The target is bacterial peptide deformylase.

Target sequence: MRHKEIRVFPDPVLREKAQEVKRFDEGIREVIQRMRRIMQEAEGIGLAAPQIGILQRIIVGDTGEERVAIVNPEILQAEGEDVMEEGCLSIPGVYIEIRRPTWIKVRGIDENGDEREWEIEGLLARVVQHEIDHLNGTLIVDYLSAREYMRFQREYDRLMKDEES

Starting minibinder sequence: SFLTEEDKIIAAIDDFLEKNKDFLLKHAPRIFFKRVKQKNEEIDFDSKVKLFLILLDHFNYYKKLEAQ

Predicted starting complex, target first:
Amino acid sequence: MRHKEIRVFPDPVLREKAQEVKRFDEGIREVIQRMRRIMQEAEGIGLAAPQIGILQRIIVGDTGEERVAIVNPEILQAEGEDVMEEGCLSIPGVYIEIRRPTWIKVRGIDENGDEREWEIEGLLARVVQHEIDHLNGTLIVDYLSAREYMRFQREYDRLMKDEES
Amino acid sequence: SFLTEEDKIIAAIDDFLEKNKDFLLKHAPRIFFKRVKQKNEEIDFDSKVKLFLILLDHFNYYKKLEAQ
Repeated sequence: MRHKEIRVFPDPVLREKAQEVKRFDEGIREVIQRMRRIMQEAEGIGLAAPQIGILQRIIVGDTGEERVAIVNPEILQAEGEDVMEEGCLSIPGVYIEIRRPTWIKVRGIDENGDEREWEIEGLLARVVQHEIDHLNGTLIVDYLSAREYMRFQREYDRLMKDEES
Repeated sequence: SFLTEEDKIIAAIDDFLEKNKDFLLKHAPRIFFKRVKQKNEEIDFDSKVKLFLILLDHFNYYKKLEAQ
């Protein structure tokens, strides 16, 4: 259920703003490969570096049909909208309906160290937006109203105590 | 003067933040600063409460560590 390398709510690292990667090097490639391994082992389709305690602007996504790794991702354009239920490896057992653009244009550095732009749509677009939120300390539960957030906190505390026993 | 229920909630929140200022600045300075800025802006009640709840998560996290 829980991967031991993944930080879980309410770990404060999940609320920090990740720092821009100044230099793409072999160390960054190693972080990307570690993130992909952890994502696969946890059976996730997206992961951001803060979720494993690395406060760098690095994300990965893998929907099974498409995969991406982006360093210093920046959304340049976003269009469309759809509502879908999202889970998060860092908030086990919690699913939130979130309205997001269905198409995005993203700039960043790819896993080869080359600057490029991606035009992404559908599920991968949603995944990339979810992971970029993590880089800014935003979690899916932030899309809840304050009252819903309080209800989530009570339910989550109960879920986590049950797992400890 | 007459206070609404929301005004009473915000006042209680602000009292908590002031009483725990040093602790929150030590452990959650970025989020504490963000909440202080939001307090000075005209934003809705829901948004003010949500940032407080995030700060409370940090407060409880570090208080739990002190108790161990």

All structures and outcomes here are computed predictions, and none has been tested in the lab.

## Trial 1: Positions 31, 50, 53 and 54

The binder takes I to A at position 31, K to L at position 50, L to Q at position 53 and I to K at position 54. It is expected to be a far weaker binder than the starting design, which remains the incumbent.

Originally, I31 and I54 rest against target R15, L53 covers target Y149 and M150, and K50 hydrogen bonds to the backbone of target D142 and L144. Leucine's side chain cannot make those bonds, and a lysine at 54 might repel R15. The variant cannot be placed reliably on the target, and no one replacement can be blamed.

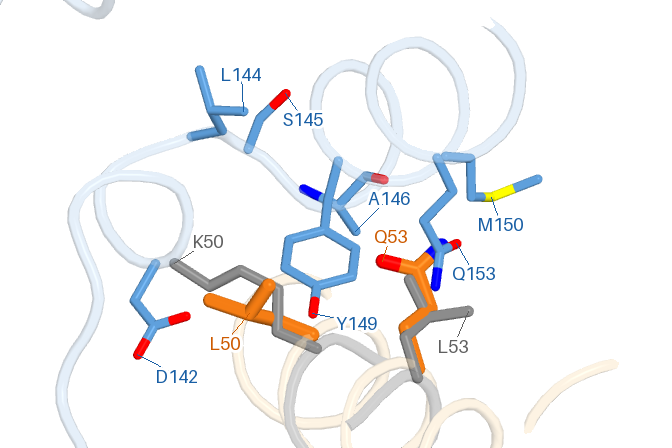
L to Q at position 53 and K to L at position 50, overlaid on the earlier pose near target D142, L144, Y149 and M150, with old side chains gray, new ones orange and target residues blue. Here and below, any dashes link polar atoms that lie close in one sampled model; only those that persist from model to model count as bonds in the text.

## Trial 2: Position 34

With K to D at position 34, in the second helix, the design is expected to be a weaker binder, and the incumbent stays. K34 has no consistent target contact, and the variant's placement is uncertain, so contacts do not explain the cost of this charge reversal.

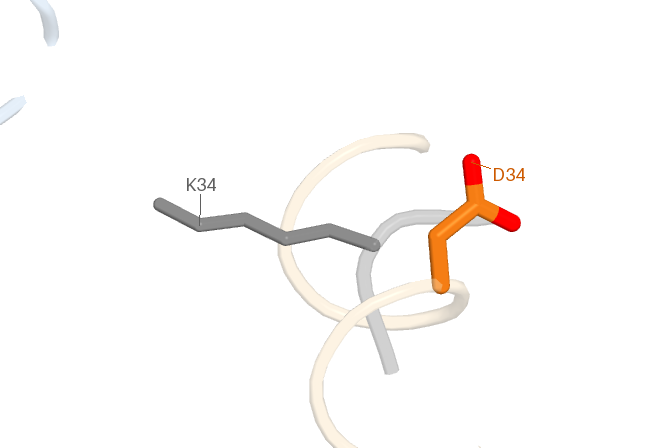
K to D at position 34, with no target residue close enough to show.

## Trial 3: Position 58

H to E at position 58, in the third helix, is expected to give a weaker binder and is dropped. H58 lies against target P12 and R15. No dependable pose emerges for the glutamate, but its charge may be poorly suited to the nonpolar ring of P12.

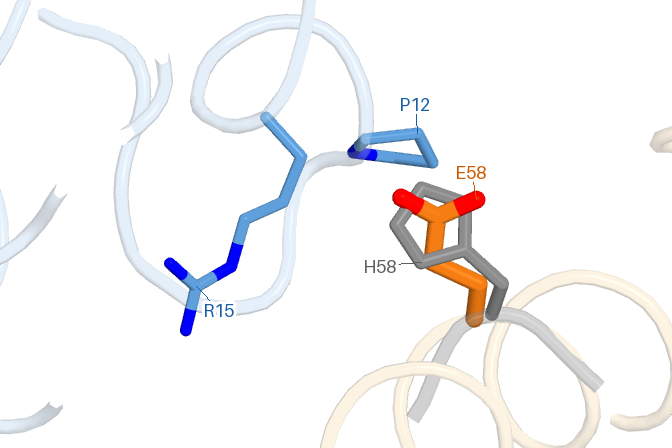
H to E at position 58, beside target P12 and R15.

## Trial 4: Positions 12, 39, 43 and 58

This trial combines A to R at position 12, K to R at position 39, I to K at position 43 and H to V at position 58. The result is expected to be a stronger binder and becomes the incumbent.

Only position 58 is in steady contact, where valine keeps target P12 and lets go of R15. Nearby, binder I54 reaches target Y149, binder Y61 reaches target D11, and binder K50 shifts its packing from target A146 to D142. A small nonpolar side chain plausibly suits the proline, though the gain belongs to the replacements as a group.

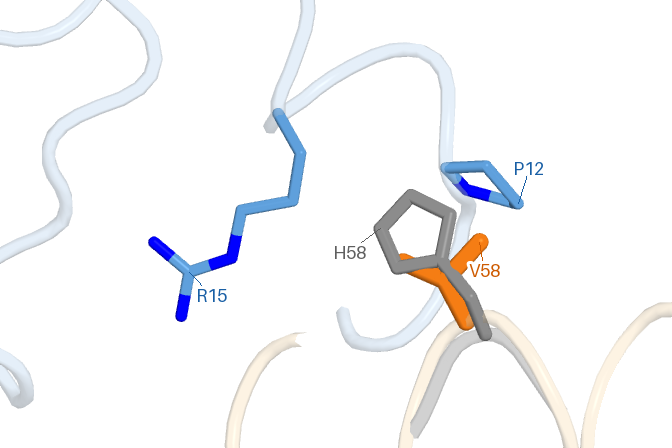
H to V at position 58, beside target P12 and R15.

## Trial 5: Position 30

A far weaker binder is expected from R to L at position 30, so arginine stays. R30 hydrogen bonds to the backbone of target R15 and leans on target K17. The variant has no reliable pose, but leucine offers no side-chain hydrogen bond, which suggests that this site prefers a polar residue.

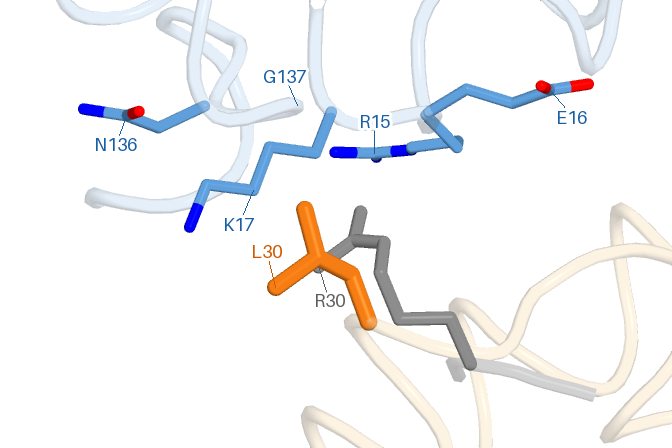
R to L at position 30, near target R15, E16 and K17.

## Trial 6: Positions 12 and 58

R to A at position 12 and V to H at position 58 restore two starting residues. This version is expected to be a weaker binder and is set aside.

Histidine regains target R15, but binder K50 no longer packs against target D142, nor binder I54 against target Y149. At least one of R12 and V58 therefore seems useful. V58 is the likelier candidate because it touches the target, but the two are not tested separately.

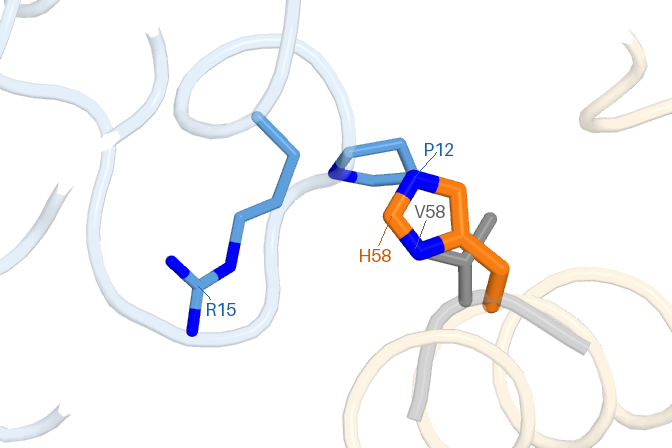
V to H at position 58, beside target P12 and R15.

## Trial 7: Position 46

After D to M at position 46, the design is expected to be a weaker binder, and the incumbent holds. D46 sits against target S145 and A146 and hydrogen bonds to the A146 backbone. Methionine touches target A146 and R147 but gives up that bond, a likely cost.

Binder V49 also loses A146. In the binder's second helix, R30 leaves target R15 and K17, I31 gains target P12 and E16, and K34 bonds to the backbone of target N136.

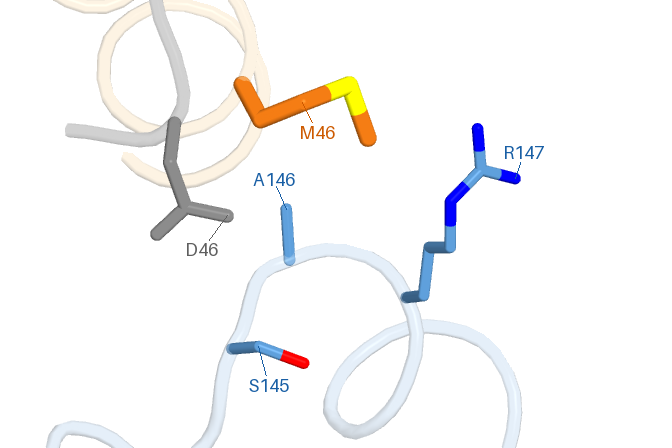
D to M at position 46, next to target S145, A146 and R147.

## Trial 8: Position 53

L to A at position 53 leaves the expected binding strength about the same, and leucine is retained. L53 spans target A146, Y149 and M150, whereas alanine reaches only Y149.

Binder R30 trades target R15 and K17 for a salt bridge with E16, binder I31 gains target P12 and E16, and binder K50 stops packing against target D142. The gains may offset the losses, or leucine's bulk may simply be dispensable.

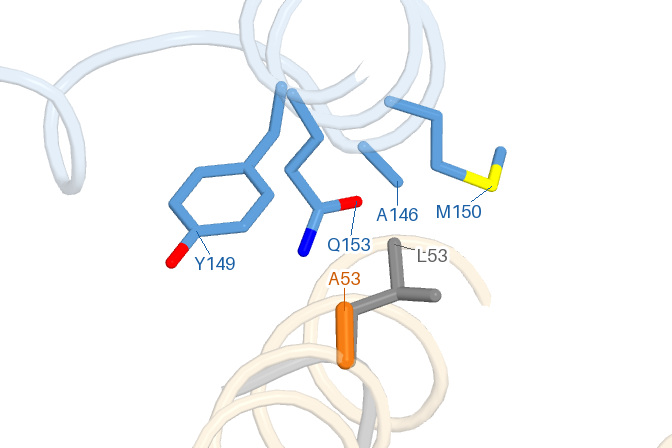
L to A at position 53, facing target A146, Y149 and M150.

## Trial 9: Position 50

K to Y at position 50 is expected to make a much weaker binder and is not kept. Lysine's slender, charged side chain donates hydrogen bonds to the backbone of target D142 and L144. A rigid ring probably cannot reproduce that arrangement, although the variant yields no trustworthy pose to inspect.

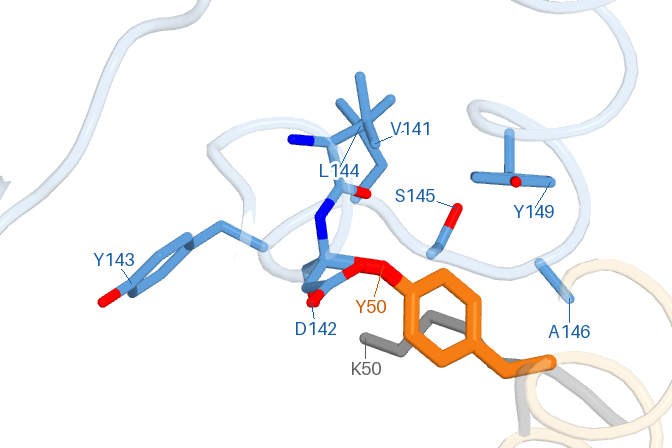
K to Y at position 50, near target D142, L144 and A146.

## Trial 10: Positions 46, 54, 57 and 61

The third helix receives D to Y at position 46, I to W at position 54, D to L at position 57 and Y to H at position 61. The expectation is a far weaker binder, so the incumbent stands.

In the incumbent, D46 bonds to target A146, I54 touches target R15 and Y149, D57 hydrogen bonds to target Y149 and Q153, and Y61 covers target P10, D11 and P12. Lost hydrogen bonds and crowding by tryptophan are plausible causes, but the variant's position is unresolved and the effects cannot be separated.

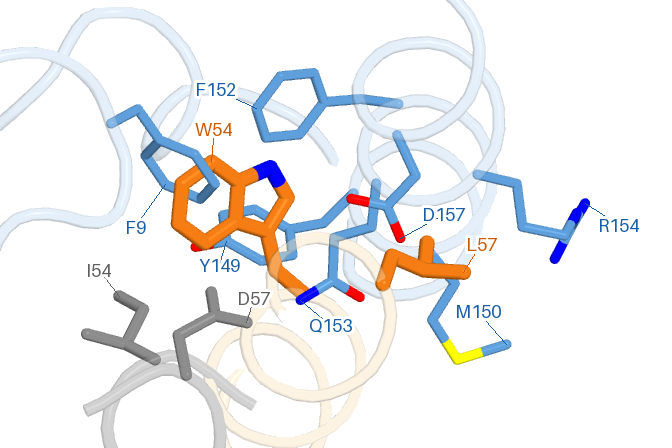
I to W at position 54 and D to L at position 57, overlaid on the earlier pose near target F9, Y149 and Q153.

## Trial 11: Positions 1 and 15

With S to N at position 1 and D to Y at position 15, the design is expected to be a stronger binder, and both replacements carry forward. They sit at the binder's N terminus and in its first helix. Neither position steadily touches the target before or after, so the interface offers no explanation.

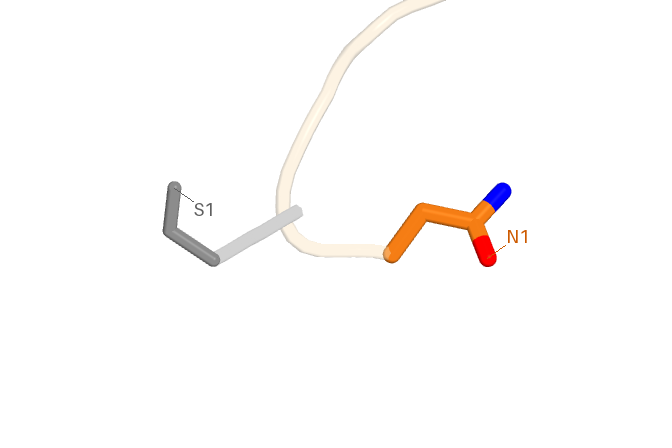
S to N at position 1, with the old binder overlaid on the new pose and no target residue close enough to show.

## Trial 12: Position 46

On its own, D to Y at position 46 is expected to produce a weaker binder, so aspartate remains. Tyrosine still touches target A146 but loses S145 and the backbone hydrogen bond. Binder L53 also loses A146, and the second helix's contacts shift as in trial 7. Methionine and tyrosine both forfeit the same bond, which points to a need for a short hydrogen bond acceptor.

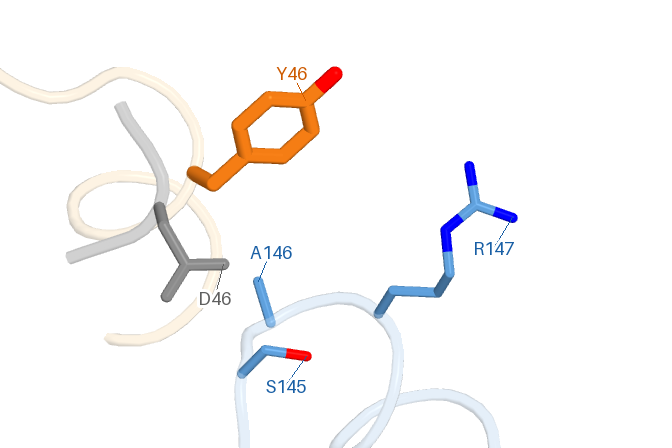
D to Y at position 46, next to target S145, A146 and R147.

## Trial 13: Position 33

The replacement is F to N at position 33. This design is expected to be a far stronger binder and takes over as the incumbent.

Neither side chain has a steady target contact, but the neighbors change partners. Binder I31 gains target P12 and E16, and binder K34 bonds to the backbone of target N136. Binder R30 leaves target R15 and K17 and is now paired with E16. Removing the aromatic ring may let the second helix settle differently. However, similar shifts appear in trials 7 and 12, so they alone do not guarantee a gain.

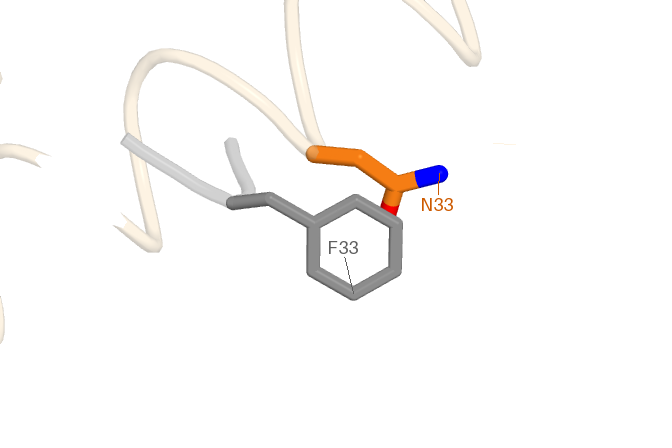
F to N at position 33, with no target residue close enough to show.

## Trial 14: Positions 30, 31, 46 and 61

Here the replacements are R to M at position 30, I to Y at position 31, D to L at position 46 and Y to T at position 61. Together they are expected to give a much weaker binder, and none is kept.

The new side chains cannot supply R30's salt bridge to target E16 or D46's bond to target A146. Tyrosine may also crowd I31's place against target P12, R15 and E16, while threonine offers less surface than Y61. With no reliable pose, these remain possibilities.

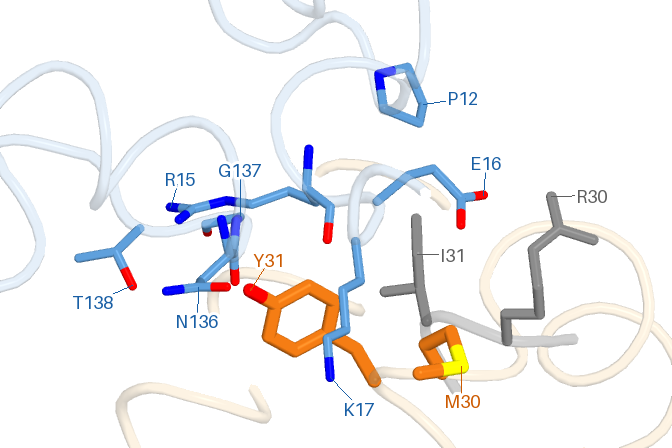
I to Y at position 31 and R to M at position 30, overlaid on the earlier pose near target P12, R15, E16 and K17.

## Trial 15: Positions 30, 34, 53 and 61

This trial brings R to N at position 30, K to D at position 34, L to F at position 53 and Y to W at position 61. The variant is expected to be about as strong a binder as the incumbent, which stays.

The salt bridge to target E16 and the bond to target N136 disappear, with N30 only grazing E16 and D34 only grazing target K17. F53 and W61 keep their predecessors' partners, and binder D57 gains target P10. The larger rings may compensate, or the lost polar contacts may matter little in this setting.

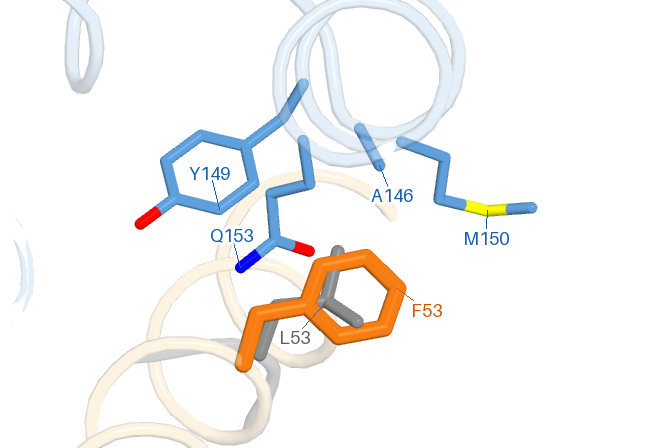
L to F at position 53, facing target A146, Y149 and M150.

## Trial 16: Positions 11 and 36

Pairing A to L at position 11 with V to S at position 36 is expected to yield a far weaker binder, and both are discarded. Neither position holds a target contact before or after. Yet binder R30 gives up target E16 and returns to R15 and K17, while binder I31 loses target P12 and E16. Altered packing within the binder may be undoing part of the shift from trial 13.

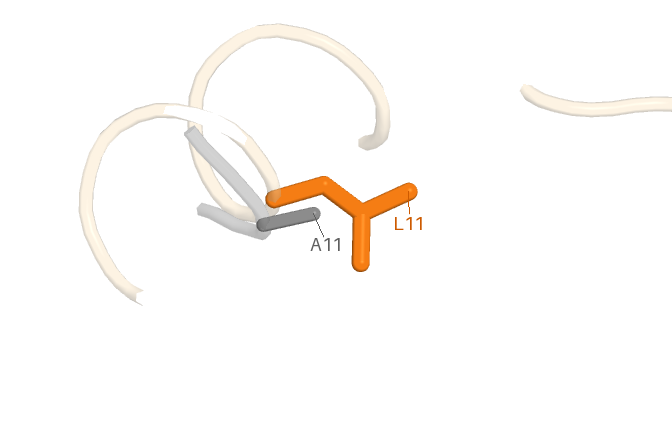
A to L at position 11, with no target residue close enough to show.

## What the predictions favor

The best design comes from trial 13 and is expected to be a far stronger binder than the start. It carries R12, R39, K43 and V58 from trial 4, N1 and Y15 from trial 11, and N33.

Final sequence: NFLTEEDKIIARIDYFLEKNKDFLLKHAPRIFNKRVKQRNEEKDFDSKVKLFLILLDVFNYYKKLEAQ

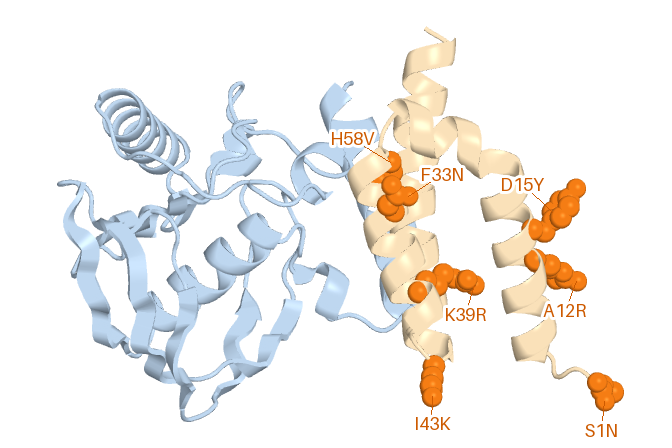
The final complex, with the target pale blue, the binder pale orange and side chains that differ from the start as orange spheres.

The predictions favor a binder that hydrogen bonds to the target's backbone, using aspartate at 46 for target A146 and lysine at 50 for target D142 and L144. Binder D57 adds bonds to target Y149 and Q153, though it is never varied alone. On the second helix, R30 pairs with target E16 and K34 bonds to target N136. Single replacements at either are unfavorable, but both can change within a larger combination.

Nonpolar packing surrounds these bonds. Binder I31, V58, Y61 and Y62 gather around target P12, and binder I54 lies against target R15. Position 53, facing target Y149, is more forgiving, accepting alanine alone and phenylalanine in combination.

The predictions argue against large, mostly nonpolar side chains at binder positions 46 and 50, leucine at 30 and glutamate at 58. They also reward attention to residues outside the interface, favoring asparagine over phenylalanine at 33 and keeping the binder's A11 and V36 over the leucine and serine pair.